# Designing a minibinder against Cse2/CasB

The target is the type I-E CRISPR-associated protein Cse2/CasB from a Lentisphaerota bacterium.

Target sequence: MSTIKELLAKIQQASDPLRGDRGMLAALRRGLSEVTEHYAWPYLAPYCPMSDPKQRTIWLMIAAAAATLAPDRLARAGRGVGNLGVTLRKLALGSTGEKSDKALASFEARFRRLLTCQATEEICRHLSGVIRAAAAKGVPVDVEQLFWDLQKWERTEEPTTKIRWAQTYWSGDVDTDAAGADEEAQS

Starting binder: MKLEELKERAREIIKEVGFDLDSDEGKELMLDIENALELYSKEEDFSDEGFIEFLRIDFRKYAKLYQ

Structure prediction before any mutation:
């Protein structure tokens, strides 16, 4: 089991009504705030090289995201295929899930703001609003995939993470979905 | 204390950062506050003071990312 898988399993366990740890969840959620992020540090120290600011930022974001999402959404995060483009597409199209080029175009400015982030710390700061929106609207987030995407954020070798998110966000509108659309059939 | 007072405080912050509430950015920021209130107001340790601290520090910094 990978270290990220162990953390996500521990967070899921903390959400259990019988064996829960509400203090851990509250501390991890405070990782979205620079003022209170130190409350999350004791829970991340076993997993993260805390002296590395980039790794600390990634681990804080992922742990806070996992703690903010409902336990059933966290369980679905382990499905494997799916990047944040799926989440953003669902947020843009609303609770109905209907595709619309106009809805996707209207959401584009928000999406492009994410895609212009060059540094990992920069994109992580923008993600807090996305996580809050997804949690409030019941849209799932594959937090394990997001972890690996953030680890690769600054990689220049194509296809970059940015290109993969963009492909997922826009790719299914005009193409046949029978060959493995990026929604539920293949993701 | 009421949720509408918290929303009004958030609108003030959006304007202080420099956004028109009717702009795309202002609307997006206001939606983020509504999402935050929906999530955080259900927590056992929610307080008006805590949310005001979130607005003054975290939300203000987040809003500046839109610039």
């Amino acid at each position: 089991m990978s270290t990220i898988k162990e953390l996500l399993a521990k967070i899921q366990q903390a959400s259990d009504p019988l064996r829960g740890d509400r203090g851990m969840l509250a501390a991890l959620r405070r990782g979205l705030s620079e003022v209170t992020e130190h409350y999350a540090w004791p829970y991340l120290a076993p997993y993260c090289p805390m002296s590395d600011p980039k790794q600390r930022t990634i681990w804080l974001m992922i742990a806070a995201a996992a703690a903010t999402l409902a336990p059933d959404r966290l369980a679905r995060a382990g499905r494997g295929v799916g990047n944040l483009g799926v989440t953003l597409r669902k947020l843009a199209l609303g609770s109905t899930g209907e595709k619309s080029d106009k809805a996707l175009a209207s959401f584009e400015a928000r999406f492009r703001r994410l895609l212009t982030c060059q540094a990992t710390e920069e994109i992580c700061r923008h993600l807090s609003g996305v996580i809050r929106a997804a949690a409030a609207k019941g849209v799932p987030v594959d937090v394990e995939q997001l972890f690996w995407d953030l680890q690769k954020w600054e990689r220049t070798e194509e296809p970059t993470t940015k290109i993969r998110w963009a492909q997922t966000y826009w790719s299914g509108d005009v193409d046949t979905d029978a060959a493995g659309a990026d929604e539920e059939a293949q993701s | 204390m009421k949720l509408e007072e918290l929303k009004e405080r958030a609108r003030e912050i959006i304007k202080e950062v420099g956004f028109d509430l009717d702009s795309d950015e202002g609307k997006e920021l206001m939606l983020d506050i509504e999402n935050a209130l929906e999530l955080y107001s259900k927590e056992e340790d929610f307080s008006d003071e805590g949310f005001i601290e979130f607005l003054r520090i975290d939300f203000r910094k987040y809003a500046k990312l839109y610039q």

Every structure here, and every gain or loss of binding, is computed rather than measured.

## Round 1: p.Asn35Asp/p.Ile57Thr

Is a binder carrying p.Asn35Asp/p.Ile57Thr expected to keep, gain or lose binding? It is likely to lose a great deal. The binder's Asn35, on helix 2, lies against target Arg132, Ala133 and Ala136, and its Ile57, on helix 3, meets target Val35. The variant cannot be placed reliably, and this round cannot separate the two mutations. The starting binder remains the working design.

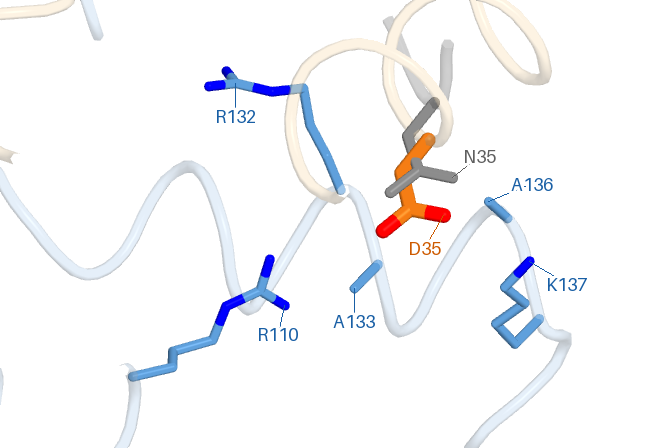
The p.Asn35Asp site near target Arg132, Ala133, Ala136 and Lys137, with the old side chain gray, the new one orange and target residues blue. Only one of the repeated predictions is pictured each time, with dashes for its possible hydrogen bonds; some don't hold up in repeat predictions, and the text doesn't count them.

## Round 2: p.Asp58Tyr

Would p.Asp58Tyr hurt binding? Yes, it is predicted to hurt badly. Asp58, on binder helix 3, touches and hydrogen-bonds to Ser33 in a target loop. With tyrosine, no dependable complex emerges, perhaps because the large ring cannot reproduce that close polar fit. Asp58 stays.

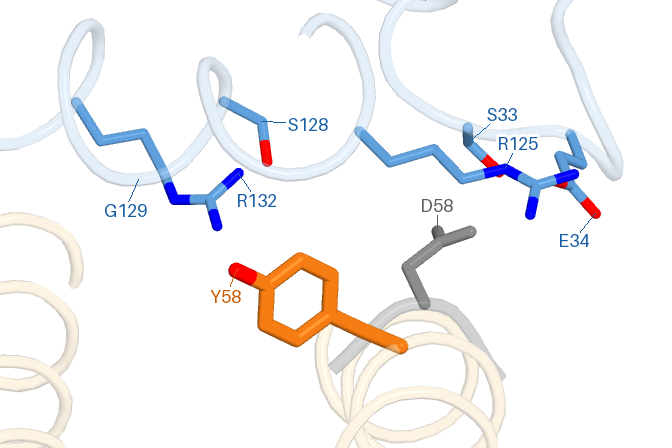
The p.Asp58Tyr variant overlaid on the earlier pose, near target Ser33, Glu34 and Arg132.

## Round 3: p.Glu28Ser/p.Phe54Trp

Could you say whether p.Glu28Ser/p.Phe54Trp is favourable? No, it is computed to be strongly unfavourable. Glu28, on binder helix 2, forms salt bridges with target Arg110 and Arg113, whereas short, neutral serine only grazes Arg110. On helix 3, Phe54 brushes target Arg132, and tryptophan makes only faint contact with that residue and target Ser33.

Binder Asp32 also switches from target Arg132 to Arg110, while binder Tyr62 gains a hydrogen bond to Arg110 and contact with target Arg125. Lost charge pairing is a plausible cost, though the larger ring may contribute. Neither mutation is kept.

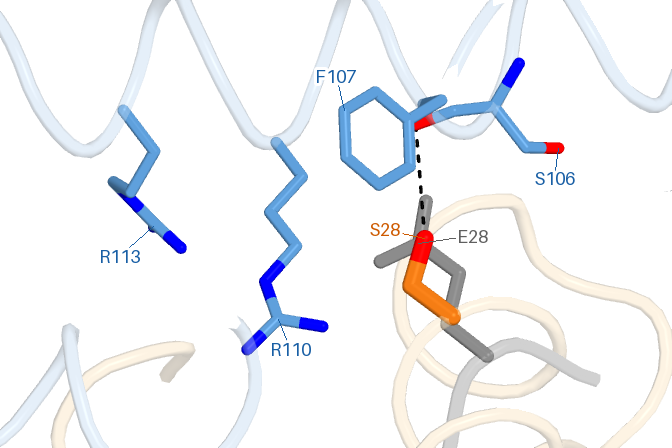
The p.Glu28Ser site with target Arg110 and Arg113.

## Round 4: p.Asn35Trp

Is binding better after p.Asn35Trp? No, it is predicted to be far worse. Binder Asn35 fits against target Arg132, Ala133 and Ala136, and with tryptophan the binding mode becomes uncertain. Alanines let a neighbouring helix approach closely, so there is probably little room for an indole ring. The mutation is dropped.

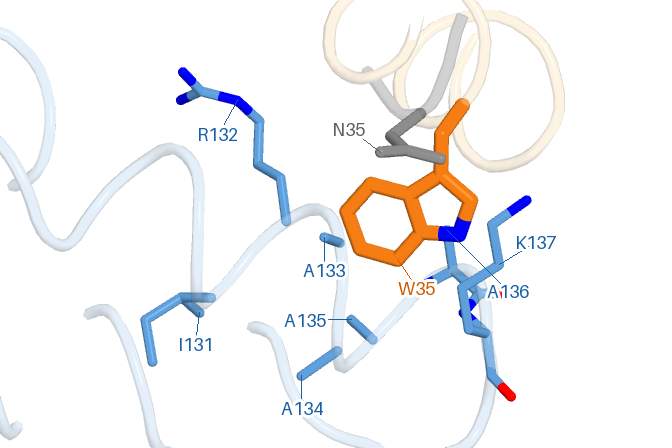
The p.Asn35Trp variant overlaid on the earlier pose, beside target residues Ile131 to Lys137.

## Round 5: p.Ala36Asn

In which direction does p.Ala36Asn shift predicted affinity? Steeply downward. Ala36, on binder helix 2, only skims target Arg132, yet the asparagine variant has no reliable placement. So light a contact explains little; a larger side chain may crowd the site or disturb the binder's own packing. Ala36 stays.

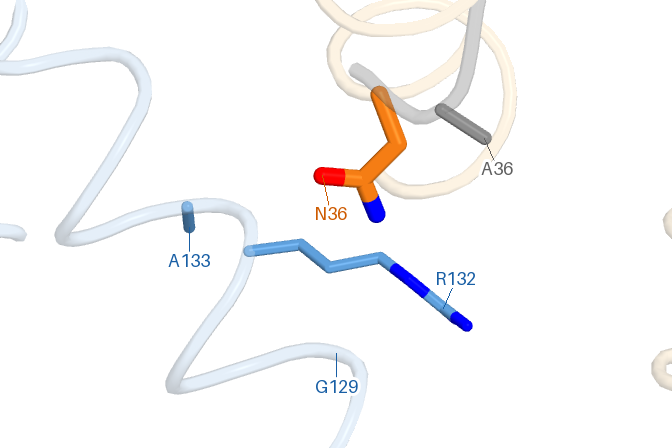
The p.Ala36Asn site with target Gly129, Arg132 and Ala133.

## Round 6: p.Leu39Val/p.Leu65Phe

Should p.Leu39Val/p.Leu65Phe be avoided? Yes, modelled binding drops sharply. On binder helix 2, valine keeps the contacts of Leu39 with target Arg132 and Ala135 and adds Ala136. On helix 3, phenylalanine rests against target Arg125 and His126, as Leu65 does.

Elsewhere, binder Asp32 trades target Arg132 for Arg110, binder Tyr62 leaves target Gly129, and binder Glu43 gains packing against target Arg29. These shifts suggest an altered fit, but cannot be assigned to either mutation. Both are discarded.

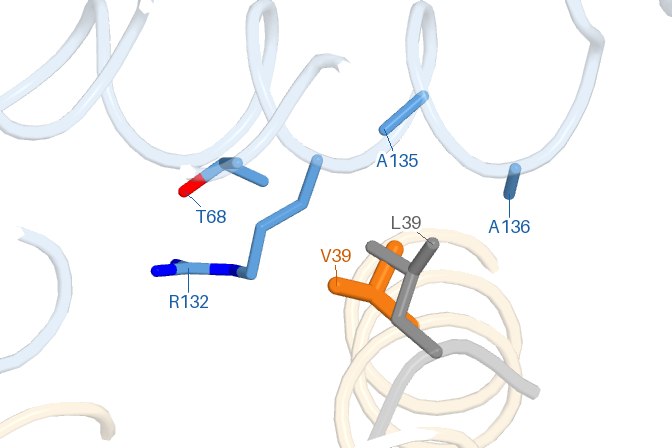
The p.Leu39Val site with target Thr68, Arg132, Ala135 and Ala136.

## Round 7: p.Leu39Asn/p.Phe54Gly

Is p.Leu39Asn/p.Phe54Gly expected to keep, gain or lose binding? A heavy loss is likely. Binder Leu39 covers target Arg132 and Ala135, and binder Phe54 sits at the edge of that arginine. The variant yields no trustworthy complex. Asparagine makes a hydrophobic contact polar, while glycine removes a ring and tends to destabilize helices; either could be responsible. The working design is unchanged.

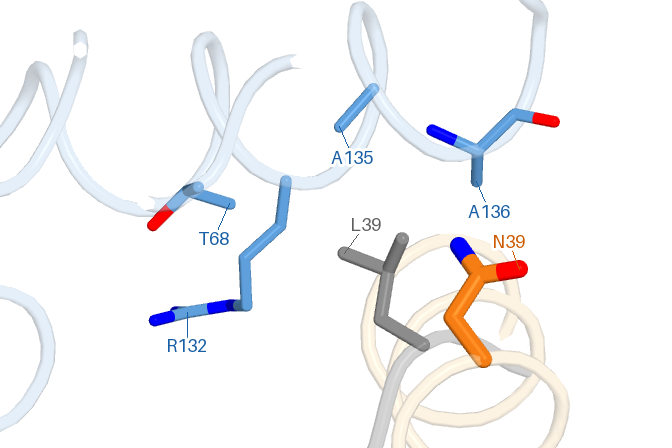
The p.Leu39Asn site overlaid on the earlier pose, near target Arg132, Ala135 and Ala136.

## Round 8: p.Asn35Asp

Would p.Asn35Asp alone hurt binding? No, it is actually predicted to help. Aspartate is about the size of asparagine and preserves the contacts with target Arg132, Ala133 and Ala136. Its negative charge adds a salt bridge to target Lys137, the likeliest source of the gain. Binder Phe54 also settles against target Arg132.

This variant becomes the working design. It also points to p.Ile57Thr as the liability in round 1, at least alongside Asp35, presumably because threonine is a poorer hydrophobic partner for target Val35.

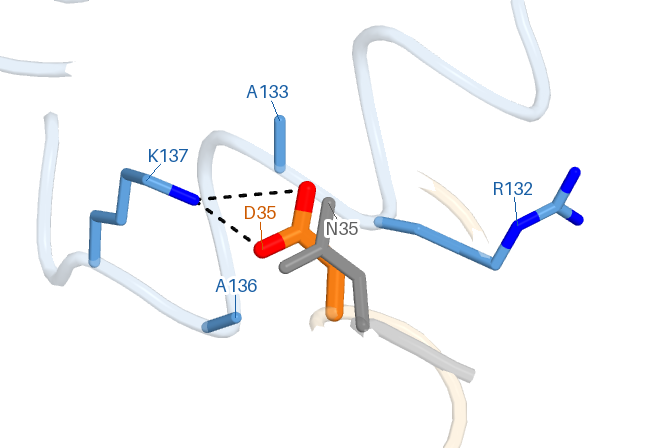
The p.Asn35Asp site with target Arg132, Ala133, Ala136 and Lys137.

## Round 9: p.Ala36Leu/p.Glu38Arg

Is p.Ala36Leu/p.Glu38Arg a favourable change? No, it is predicted to be very unfavourable. On binder helix 2, Ala36 lightly meets target Arg132 and Glu38 leans on target Ala136. The variant cannot be positioned with confidence. Leucine adds bulk where asparagine also fares poorly, and arginine brings positive charge toward target Lys137, so both are suspects. Neither is carried forward.

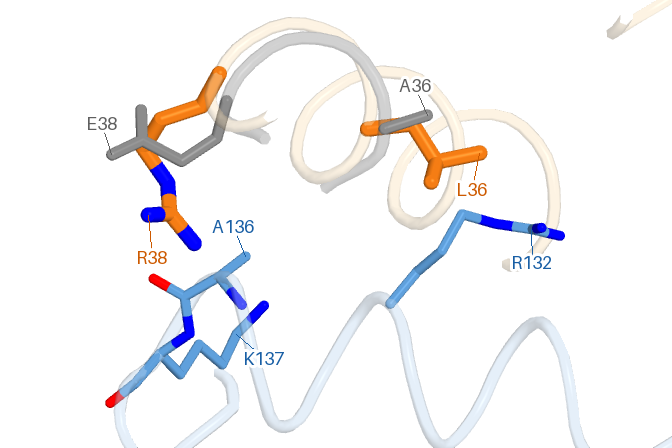
The p.Ala36Leu/p.Glu38Arg variant overlaid on the earlier pose, near target Arg132, Ala136 and Lys137.

## Round 10: p.Asp32Met

Is binding better after p.Asp32Met? No, the prediction is much worse. Asp32, on binder helix 2, forms a salt bridge with target Arg132. Neutral methionine cannot do so, and no convincing complex forms, which suggests that this charge pair helps anchor the helix. Asp32 is retained.

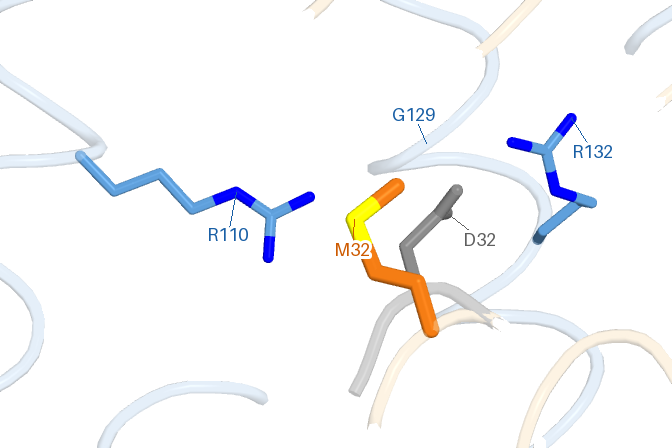
The p.Asp32Met site with target Arg110, Gly129 and Arg132.

## Round 11: p.Glu28Tyr/p.Tyr66Trp

Which way does p.Glu28Tyr/p.Tyr66Trp move affinity? Downward, according to the prediction. In the working design, binder Glu28 pairs with target Arg113, and Tyr66, on binder helix 3, lies against the same residue.

The variant adopts a different pose. Its Tyr28 meets target Thr68, Arg132, Ala135 and Ala136, while its Trp66 contacts target Phe107, Arg110, Gly129, Val130 and Ala133 and hydrogen-bonds to the Gly129 backbone. These new aromatic contacts apparently do not make up for the original arrangement, and both mutations are set aside.

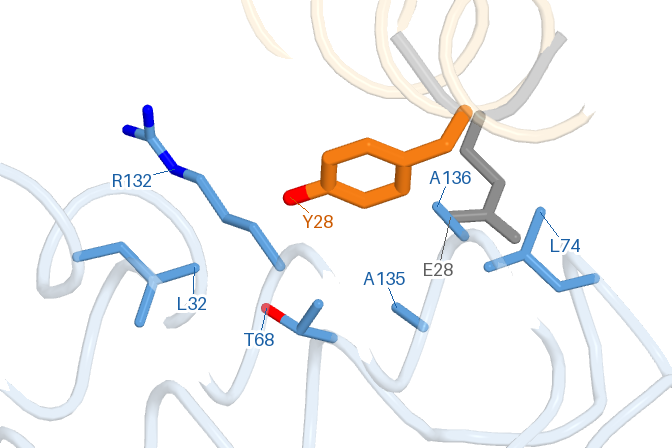
The p.Glu28Tyr site with the old binder overlaid on the new pose, near target Thr68, Arg132, Ala135 and Ala136.

## Round 12: p.Asp45Val

Should p.Asp45Val be avoided? Yes, expected binding falls steeply. Asp45, in a binder loop, pairs with target Arg30 in the starting complex but has no steady partner in the working design. Even so, the valine variant has no secure placement. The contacts do not explain this, though loop shape or overall negative charge may matter. Asp45 stays.

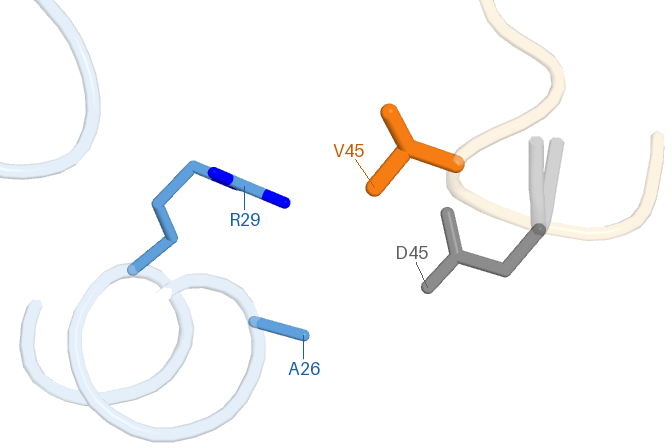
The p.Asp45Val variant overlaid on the earlier pose, near target Ala26 and Arg29.

## Round 13: p.Leu39Ala/p.Tyr62Glu

Should we expect p.Leu39Ala/p.Tyr62Glu to keep, gain or lose binding? It is likely to lose much of it. Binder Leu39 now spans target Arg132, Ala135 and Ala136, and Tyr62, on binder helix 3, lies over target His126 and Gly129. With both replaced, the pose is unresolved. Each mutation removes packing surface, which probably outweighs any attraction between glutamate and nearby target arginines. Neither is adopted.

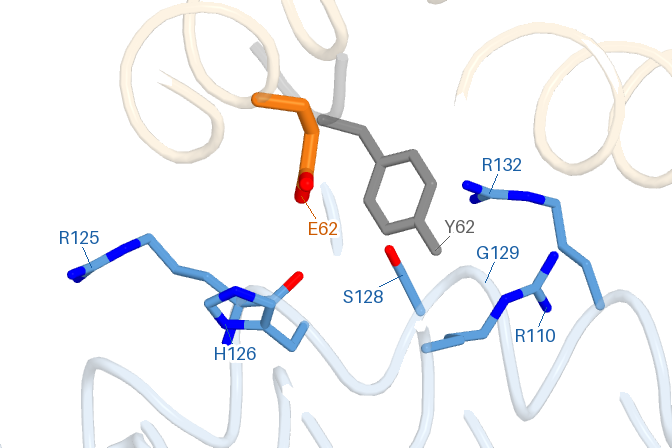
The p.Tyr62Glu site overlaid on the earlier pose, near target Arg125, His126, Gly129 and Arg132.

## Round 14: p.Phe54Leu

Would p.Phe54Leu hurt binding? Yes, the predicted harm is large. Binder Phe54 rests against target Arg132, and the leucine variant finds no reliable pose. A flat ring suits an arginine side chain and may also support the binder's core. Since the tryptophan and glycine variants also do poorly, albeit with accompanying mutations, phenylalanine's particular size and shape may matter. It is kept.

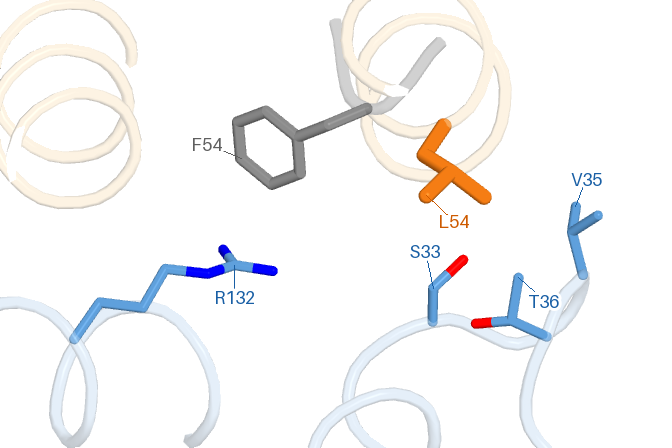
The p.Phe54Leu site with target Ser33, Val35, Thr36 and Arg132.

## Round 15: p.Glu43Leu

Could you say whether p.Glu43Leu favours binding? No, it is modelled as highly unfavourable. Glu43, in a binder loop, forms a salt bridge with target Arg29. Leucine offers no charge, and the complex becomes uncertain, suggesting that this loop needs its electrostatic tether. Glu43 remains.

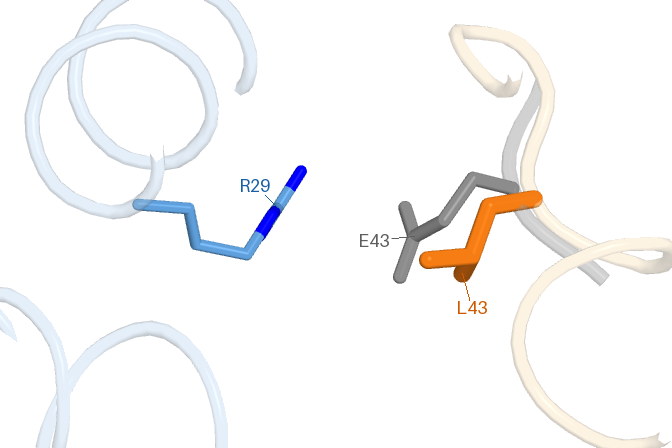
The p.Glu43Leu variant overlaid on the earlier pose, beside target Arg29.

## Round 16: p.Leu3Ile/p.Leu39Ile

Is binding better after p.Leu3Ile/p.Leu39Ile? Yes, it is predicted to improve. Position 3, on binder helix 1, has no steady target contact before or after. Binder Ile39 meets the same target residues as leucine, Arg132, Ala135 and Ala136, and binder Glu43 adds packing to its salt bridge with target Arg29. Isoleucine preserves hydrophobic bulk with different branching, which may refine the fit, but neither mutation can be credited alone. Both enter the working design.

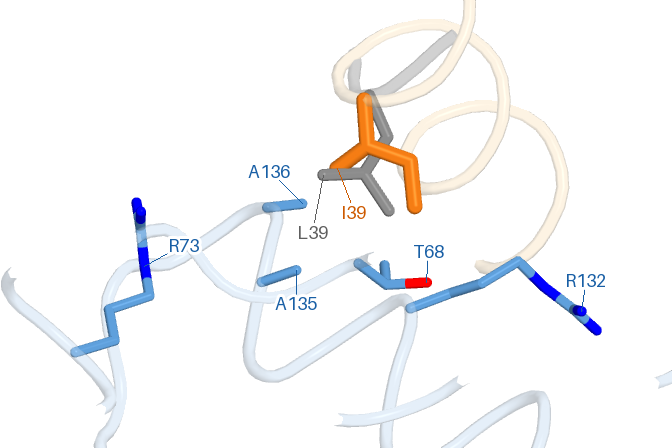
The p.Leu39Ile site with target Thr68, Arg132, Ala135 and Ala136.

## The resulting design

The best design overall carries p.Leu3Ile/p.Asn35Asp/p.Leu39Ile. It is predicted to bind far better than the starting binder, with a confidently modelled interface.

Final binder: MKIEELKERAREIIKEVGFDLDSDEGKELMLDIEDALEIYSKEEDFSDEGFIEFLRIDFRKYAKLYQ

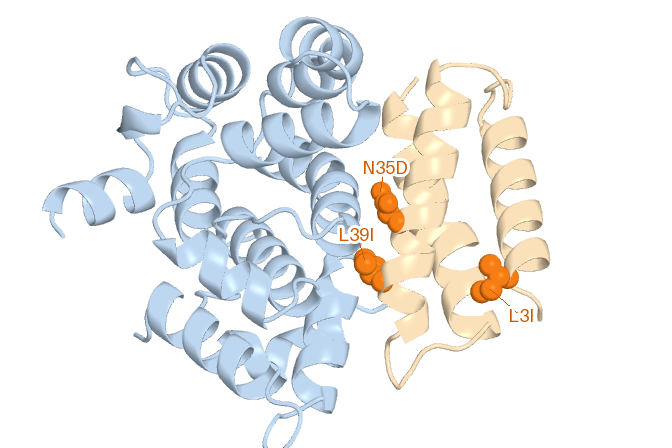
The whole final complex, with the target pale blue, the binder pale orange and side chains that differ from the start as orange spheres.

## What this target wants from a binder

The predictions favour acidic side chains facing the target's basic ones: binder Glu28 with target Arg113, Asp32 with Arg132, Asp35 with Lys137, Glu43 with Arg29, and Glu44 with Arg22. Single mutations support this at binder positions 32, 35 and 43. Binder Lys61 supplies the reverse pairing with target Glu34, although it is untested.

They also favour close packing around target Arg132, Ala135 and Ala136, with a medium-sized hydrophobic residue such as isoleucine at binder position 39, small alanine at 36 and phenylalanine at 54. Binder Glu38 and Tyr40 complete that patch. Along binder helix 3, the preferred design keeps hydrophobic Ile57 against target Val35, compact polar Asp58 at target Ser33, aromatic Tyr62 over target His126 and Gly129, Leu65 against target Arg125 and His126, and Tyr66 beside target Arg113.

The modelled results argue against removing the binder's acidic groups, even Asp45, which lacks a steady partner, and against large rings at binder positions 35 and 58. With evidence only from paired mutations, they also discourage shrinking binder positions 39 and 62. What they favour here is keeping side chains near their existing size while matching their charge to the target.